User: The target is the MGS-like domain of the carbamoyl phosphate synthase large chain from Macrococcus caseolyticus.

Target sequence: LQVKDHGTVLITVADKDKAEALGLAKRFHEVGYRIMATSGTAKLLKENDIPVVEVSKIGNEFNLLDVIRDGHVQIVINTMTKGKQIERDGFQIRRDSVDNGVPCLTSLDTARALLEVIESMTFNMNQM

Starting minibinder sequence: MSEREEIARAVLAILEEFVEETREEIDEARRRGEDVGIDEQDYASVDQVLAERLRSIARELAQ

Predicted complex (target, then binder):
């Protein structure tokens, strides 16, 4: 785990959370993170000029689980969506994330708290 | 070690603890033969603790 690295954040969130996730993704980008996202989130980020790499949903070849397993992702943000299939996908994402040593945040509140710390560390460095 | 390096290490340690705690919850659910549900609730509890710890660090940095 590397907090100050130019790592990658994978964002796959429920539709109701996408607007808030956009703001968080912009902040992650501003502190130096690369952003990966699934199609709906990636579209929103592209529409707002945030660089993003789109990754496929579970069930497709070379999907988000593959990028987690390959070690390209340092942080996963996956919020809950309703539905039995979505609950199963969330379990797989969380399991594969922790099996590969990747923190998987299931609340945007937690992601925001992490950003506040990272931004504070970045700000203190620049004030020197 | 500088103060900044100490804080960065503390954050990394907290994230490492979070990963280990979430792994334990997932592994426990697996041993019980559970697919969903309980691991989701247990995971959310660990996630909430992480959020609280991160906010505490952010508050210290703002001072």
């Amino acid at each position: 785990l590397q907090v100050k690295d130019h790592g990658t954040v994978l964002i796959t969130v429920a539709d109701k959370d996408k607007a808030e996730a956009l703001g968080l993704a912009k902040r992650f980008h501003e502190v130096g993170y690369r952003i990966m996202a699934t199609s709906g989130t990636a579209k929103l980020l592209k529409e707002n000029d945030i660089p993003v790499v789109e990754v496929s949903k579970i069930g497709n070849e070379f999907n988000l689980l593959d990028v987690i397993r390959d070690g390209h992702v340092q942080i996963v943000i996956n919020t809950m969506t309703k539905g039995k299939q979505i609950e199963r996908d969330g379990f797989q994402i969380r399991r594969d994330s922790v099996d590969n040593g990747v923190p998987c945040l299931t609340s945007l509140d937690t992601a925001r708290a992490l950003l506040e710390v990272i931004e504070s560390m970045t700000f203190n460095m620049n004030q020197m | 070690m500088s103060e900044r390096e100490e804080i960065a290490r503390a954050v990394l340690a907290i994230l490492e603890e979070f990963v280990e705690e979430t792994r334990e919850e997932i592994d426990e659910a697996r041993r019980r033969g559970e697919d969903v549900g309980i691991d989701e609730q247990d995971y959310a509890s660990v996630d909430q603790v992480l959020a609280e710890r991160l906010r505490s660090i952010a508050r210290e940095l703002a001072q």

What is the site like?

Reply: On the target, a helix carrying Arg94, Arg95, Val98 and Asp99 leads into a loop from Gly101 to Ser107, then a largely nonpolar helical face from Thr110 to Met125. The binder lays two helices, joined by a loop, across this surface. All structures and binding outcomes here come from computation, and none from measurement. Each mutant is compared with the best design so far, called the reference.

User: What does Val36→Arg do in the binder's loop?

Reply: Computed binding goes up, and this mutant becomes the reference. Valine has no stable contact, and arginine lands near the target's similarly charged Arg88, which does not explain a gain. The benefit may be indirect: binder Asp39 gains a salt bridge to target Arg94, and binder Ile26 reaches target Phe91, although binder Ile7 leaves target Met121.

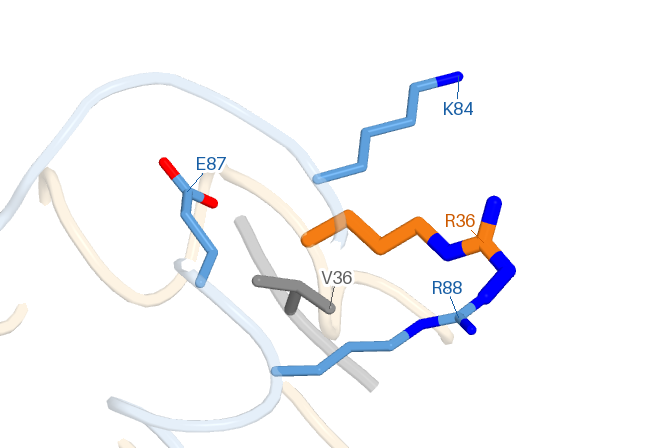
Val36→Arg, with the old side chain in gray, the new one in orange, and target Lys84, Glu87 and Arg88 in blue. Dashes in these pictures mark polar contacts in a single prediction; the text follows the consensus of the predictions, so the two can differ.

User: What about Asp47→Leu in the second helix?

Reply: Predicted binding is greatly reduced, so Asp47 stays. Aspartate hydrogen-bonds to the backbone of target Thr106 and the side chains of Thr106 and Thr110. Leucine's side chain cannot make such bonds, which probably explains why the mutant cannot be placed reliably on the target.

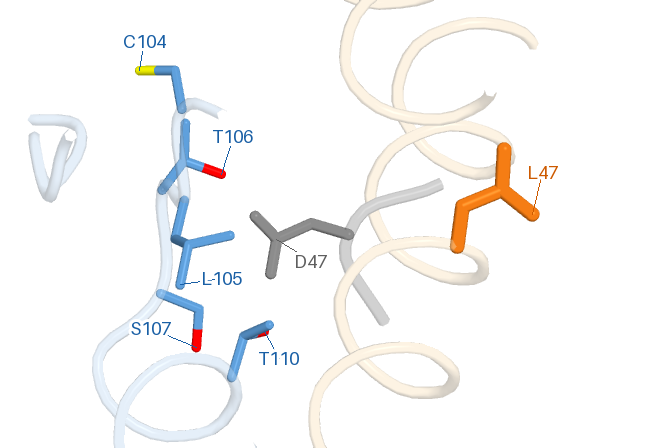
Asp47→Leu, overlaid on the reference pose, beside target Cys104 to Ser107 and Thr110.

User: And Ala51→Val, one turn further along?

Reply: This change is predicted to be harmful and is dropped. Both residues rest against target Thr110, but contacts shift elsewhere, with binder Ile26 losing target Phe91 and Arg94. The branched valine may nudge the binder at a spot better suited to alanine.

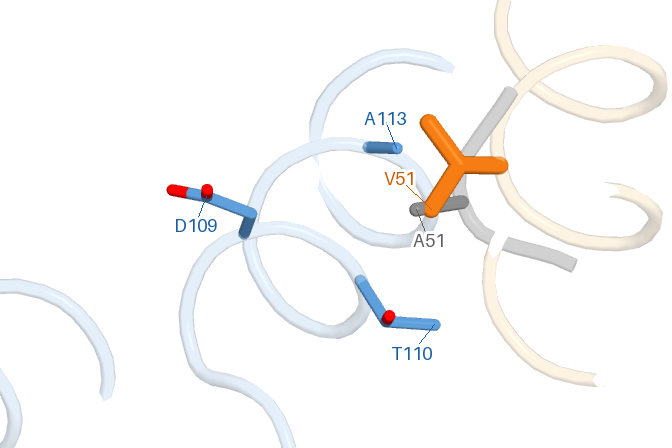
Ala51→Val near target Asp109, Thr110 and Ala113.

User: How do Leu12→Arg and Asp47→Glu fare together?

Reply: Predicted binding is improved, and both enter the reference. Position 12, in the first helix, has no lasting contact before or after. Glu47 keeps the side-chain hydrogen bonds to target Thr106 and Thr110, adds one to the Ser107 backbone, and lies against Leu105. The longer acid's reach is a plausible cause, though neither change is tested alone.

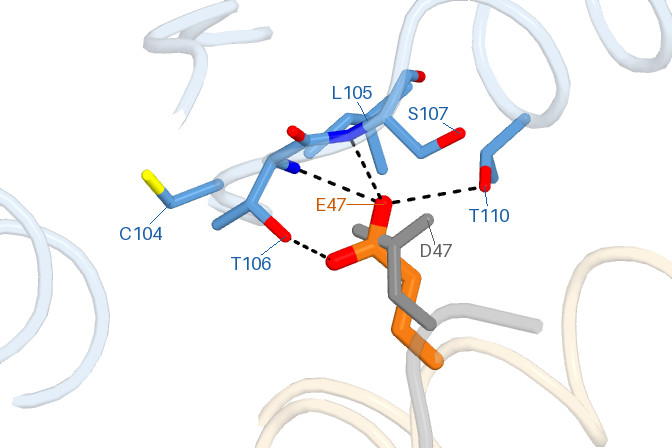
Asp47→Glu with target Cys104 to Ser107 and Thr110.

User: What happens with Ile7→Leu and Arg23→Tyr in the first helix?

Reply: Predicted binding is essentially unchanged, and the reference stands. Leu7 meets target Met121 and Met125 as isoleucine does, while Tyr23 takes over arginine's contact with target Val98. Each replacement seems to supply comparable nonpolar surface.

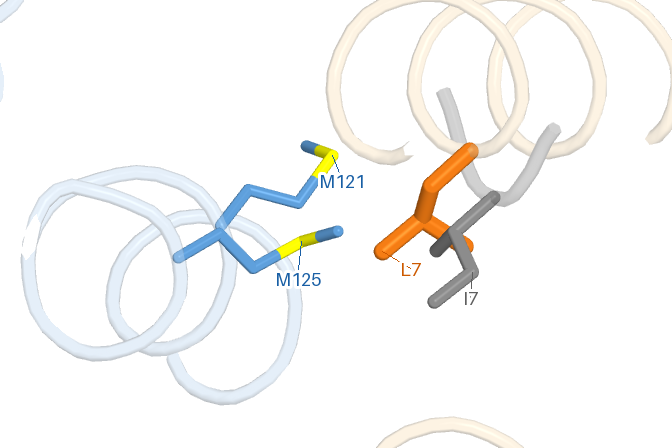
Ile7→Leu beside target Met121 and Met125.

User: And Leu15→Phe with Tyr43→Phe, one in each helix?

Reply: Computed binding goes down, so neither is kept. Phe15 makes fuller contact with target Pro103 and Leu114, which leucine only grazes. Phe43 still meets target Arg94, but loses tyrosine's contacts with Cys104 and Thr106, including a hydrogen bond to the Cys104 backbone. The missing hydroxyl is a likely cost, though bulk at position 15 could also matter.

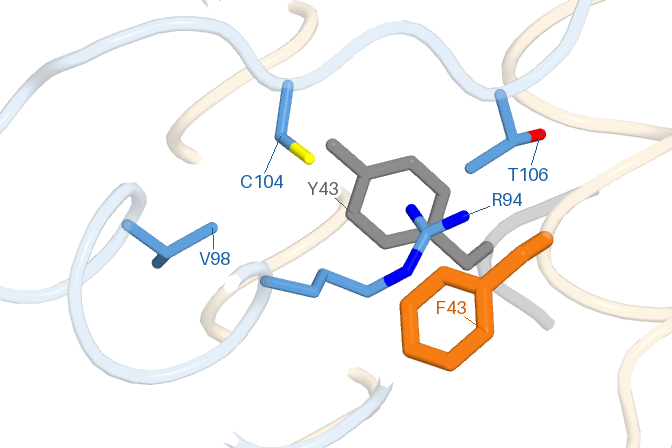
Tyr43→Phe among target Arg94, Val98, Cys104 and Thr106.

User: What do Glu3→Gly and Glu47→Leu do?

Reply: The pair is predicted to be very harmful and is discarded. Near the binder's N-terminus, Gly3 gives up glutamate's contact with target Met125. Leu47 still touches target Leu105, Thr106 and Thr110, but the side-chain hydrogen bonds vanish and the binder shifts. This suggests that filling the space is not enough, although glycine may also weaken the first helix.

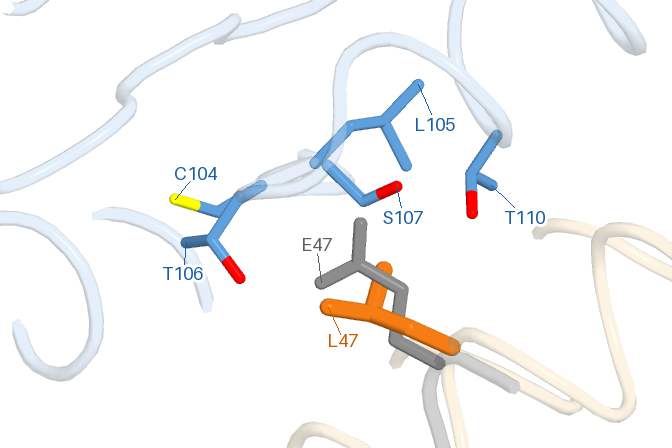
Glu47→Leu with target Cys104 to Ser107 and Thr110.

User: And Glu47→Phe alone?

Reply: Computed binding goes down sharply, and Glu47 stays. The hydrogen bonds to target Thr106, Ser107 and Thr110 disappear, and the binder takes a different position in which Phe47 has no stable partner. A nonpolar ring appears ill suited to this cluster of backbone groups and hydroxyls.

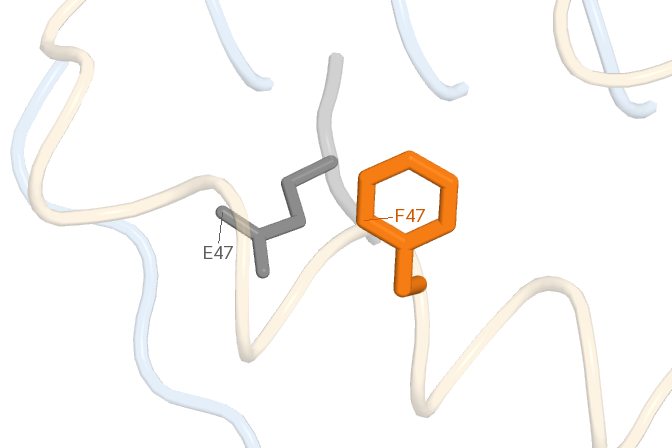
Glu47→Phe, with the reference binder overlaid on the mutant and no target residue near enough to draw.

User: What about Ile26→Gln with Ala44→Gln?

Reply: Together they are predicted to be helpful, giving a new reference. In the first helix, Gln26 keeps isoleucine's contacts with target Arg95 and Val98, while its amide adds hydrogen bonds to Asp99 and the Arg95 backbone. Position 44, in the second helix, has no steady partner either way. The backbones of binder Asp35 and Ile38 also gain hydrogen bonds to target Arg95 and Arg94, respectively. These polar links may explain the gain, but neither change can take sole credit.

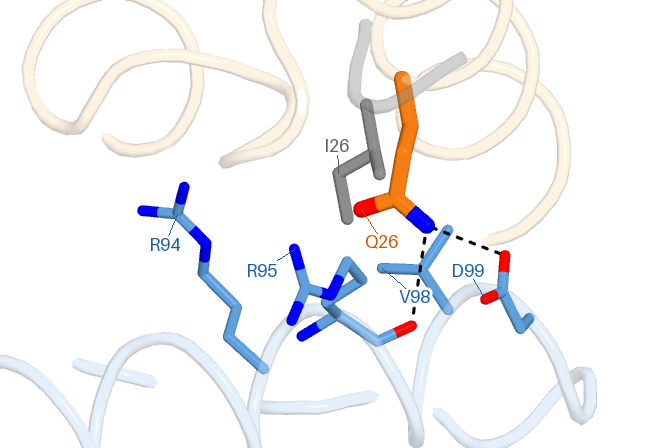
Ile26→Gln beside target Arg94, Arg95, Val98 and Asp99.

User: How about Glu17→Asp and Thr22→Leu in the first helix?

Reply: Computed binding stays about level, so neither is adopted. Neither acid at position 17 engages the target, and Leu22 touches target Val98 as threonine does. The hydrogen bonds from binder Gln26 to target Arg95 and from binder Ile38 to target Arg94 are lost without evident cost.

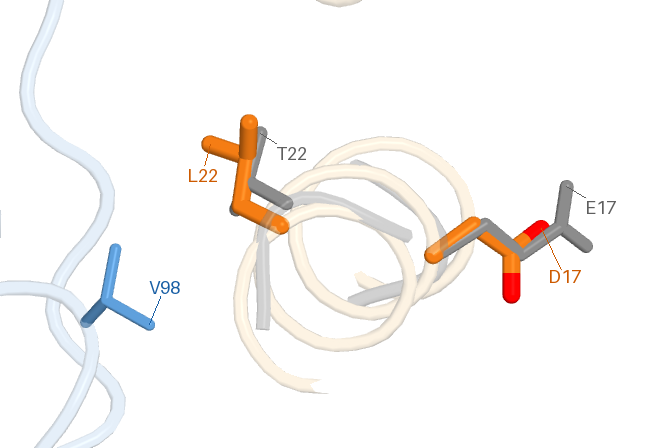
Thr22→Leu and Glu17→Asp, with target Val98.

User: What does Glu47→Leu do by itself?

Reply: Predicted binding is severely reduced, and the reference is retained. The binder sits differently, with Leu47 making none of glutamate's contacts around target Thr106 and Thr110. Leucine here is therefore enough for a large predicted loss, even without a glycine at position 3.

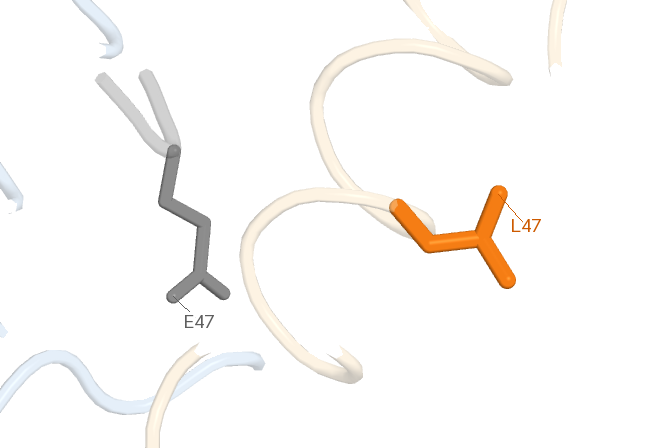
Glu47→Leu, with the reference binder overlaid on the mutant and no target residue near enough to draw.

User: And Val19→Leu with Glu40→Asp?

Reply: These are predicted to be harmless, but bring no clear gain and are not kept. In the first helix, Leu19 adds target Val102 to valine's contacts with Gly101 and Pro103. In the second, Asp40 forms a salt bridge with target Arg94, which glutamate only brushes. Extra contacts do not always raise computed binding.

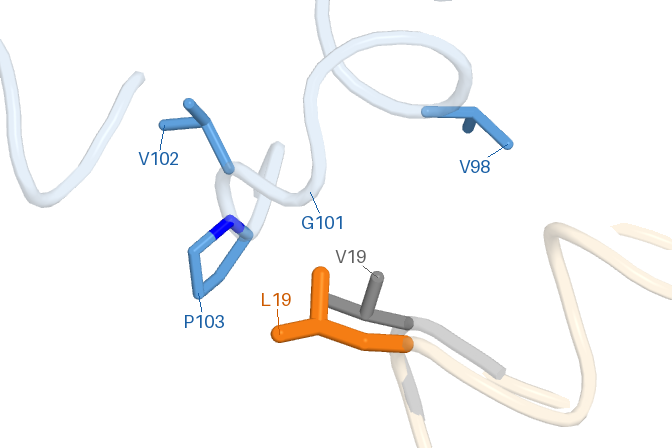
Val19→Leu near target Val98, Gly101, Val102 and Pro103.

User: What follows from Gly37→Asp and Tyr43→Arg?

Reply: Computed binding goes far down, and both are dropped. In the binder's loop, Asp37 gains contact with target Phe91 and a salt bridge to Arg94, where glycine has no partner. Arg43, however, loses tyrosine's hydrogen bond to target Cys104 and puts a positive charge beside Arg94. Binder Gln26 also loses its hydrogen bonds. Repulsion and lost bonds plausibly outweigh the new attractions.

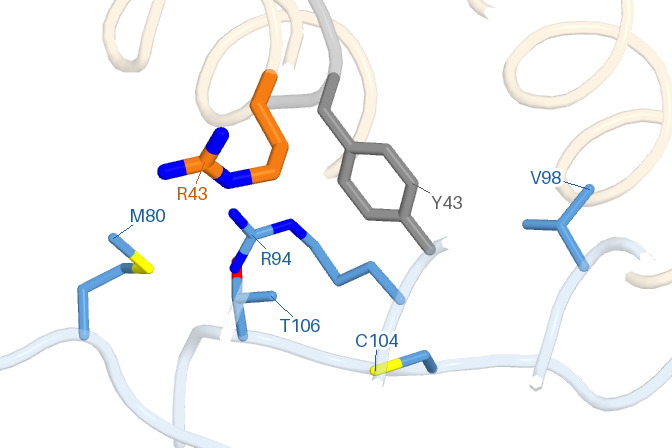
Tyr43→Arg among target Met80, Arg94, Val98, Cys104 and Thr106.

User: What about Gly37→Asn with Leu61→Ala?

Reply: Predicted binding is about the same, and the reference holds. Asn37 adds a hydrogen bond to target Arg95, while binder Gln26 loses its bonds to Arg95 and Asp99. At the end of the second helix, Leu61 lies against target Val117 and Ser120, whereas alanine only skims the surface. That contact seems dispensable, unless the two changes offset each other.

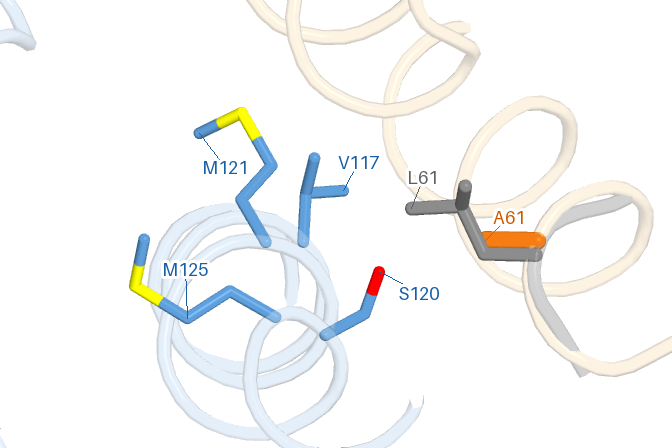
Leu61→Ala near target Val117, Ser120, Met121 and Met125.

User: And Phe18→Arg with Tyr43→Phe?

Reply: This mutant is predicted to be strongly harmful and is set aside. In the first helix, Phe18 covers target Pro103, whereas arginine merely grazes Cys104 and Thr106. Phe43 stays against target Arg94 and Thr106 but cannot hydrogen-bond to the Cys104 backbone. Losing a nonpolar contact and a hydrogen bond together may account for the size of the drop.

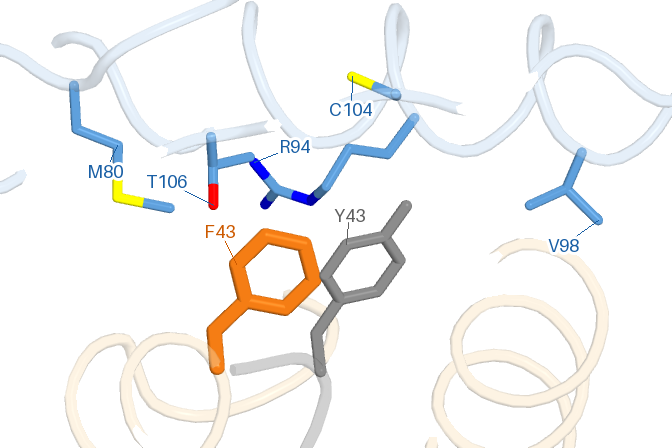
Tyr43→Phe with target Met80, Arg94, Val98, Cys104 and Thr106.

User: How do Ile7→Leu and Glu47→Ala fare?

Reply: Predicted binding is much reduced, so neither is carried forward. In the reference, Ile7 touches target Met121 and Glu47 bonds to target Thr106, Ser107 and Thr110, but the mutant gives no trustworthy arrangement to compare. Since Leu7 is tolerated in an earlier pair, the missing carboxylate is the likelier cause.

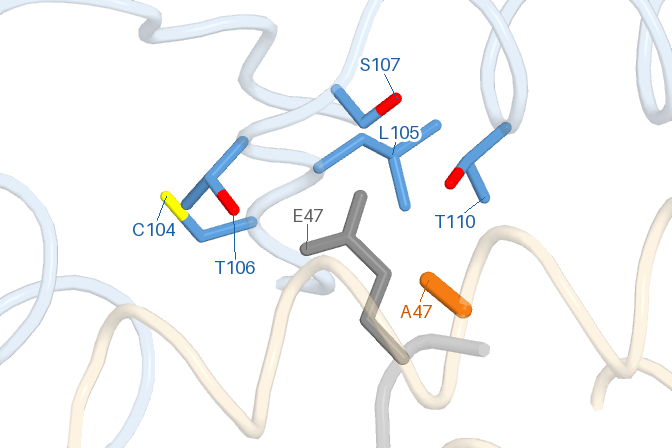
Glu47→Ala, overlaid on the reference pose, beside target Cys104 to Ser107 and Thr110.

User: What happens with Val19→Phe and Arg36→Phe?

Reply: Computed binding goes down, and the pair is dropped. In the current reference, Arg36 forms a salt bridge with target Glu87 and leans on Phe91; phenylalanine keeps only the latter contact. Phe19 adds target Val102 to valine's contacts, but binder Leu15 and Phe18 lose target Pro103. Crowding, the lost salt bridge or both could be responsible.

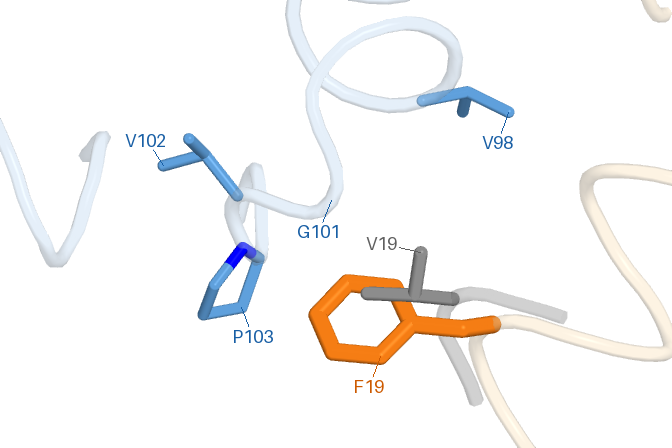
Val19→Phe near target Val98, Gly101, Val102 and Pro103.

User: And Glu47→Tyr with Ile57→Val in the second helix?

Reply: Predicted binding is steeply reduced, and neither is kept. The binder lies differently: Tyr47 has no lasting contact, and position 57 moves from target Val117 to Met125. Tyrosine's hydroxyl apparently cannot replace the carboxylate at target Thr106 and Thr110, though Val57 may contribute to the loss.

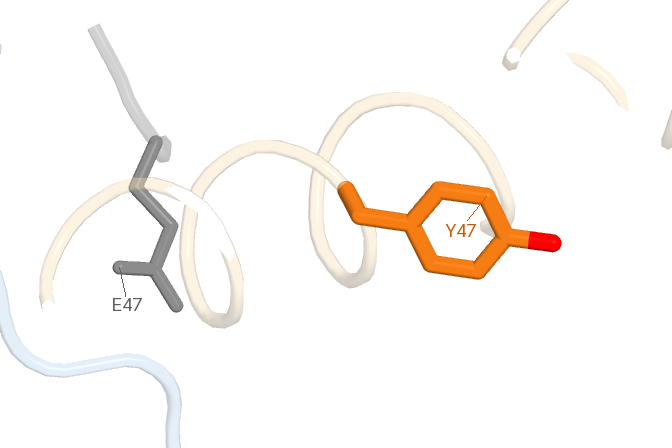
Glu47→Tyr, with the reference binder overlaid on the mutant and no target residue near enough to draw.

User: What does Gly37→Asn do alone?

Reply: It leaves predicted binding roughly unchanged and is not adopted. Unlike glycine, asparagine hydrogen-bonds to target Arg95, but binder Gln26 again loses its bonds to Arg95 and Asp99. This looks like an even trade.

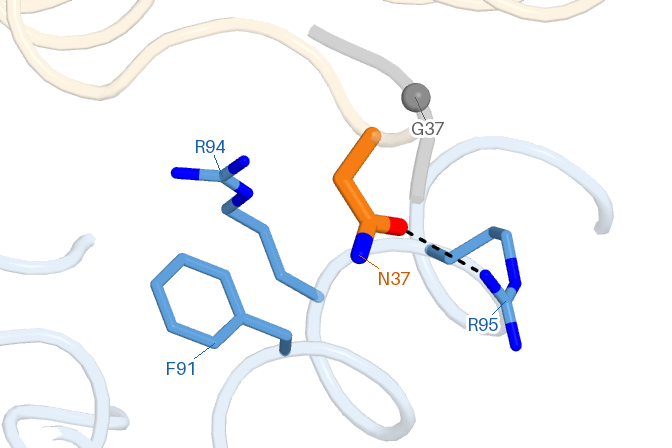
Gly37→Asn beside target Phe91, Arg94 and Arg95.

User: Which design is best overall?

Reply: It is the reference carrying Leu12→Arg, Ile26→Gln, Val36→Arg, Ala44→Gln and Asp47→Glu. Its predicted binding is greatly improved over the start, and its interface is modelled with confidence.

Final sequence: MSEREEIARAVRAILEEFVEETREEQDEARRRGEDRGIDEQDYQSVEQVLAERLRSIARELAQ

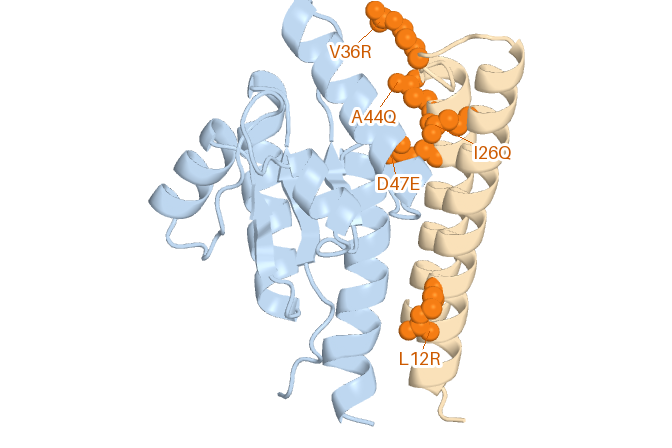
The final complex, with the target in pale blue, the binder in pale orange, and side chains that differ from the start as orange spheres.

User: What does this target want from a binder?

Reply: Most clearly, the predictions favor an acid at binder position 47, hydrogen-bonding around target Thr106 and Thr110, with glutamate also reaching Ser107. They favor tyrosine at 43, bonded to the target's Cys104 backbone, though that evidence comes from paired changes.

Nonpolar contacts flank these polar anchors. Binder Leu15, Phe18 and Val19 cover target Pro103, while binder Leu50, Ala51, Leu54 and Ile57 follow the target helix from Thr110 to Val117. Near the target's charged stretch from Glu87 to Asp99, the favored design offers Arg36 and the hydrogen-bonding Gln26. Binder positions 7, 22, 23 and 61 appear more forgiving.

The predictions argue most strongly against nonpolar or aromatic residues at 47. They also disfavor valine in place of the small Ala51 and, less certainly, removing the hydroxyl at 43, placing arginine at 18 or 43, and combining phenylalanines at 19 and 36.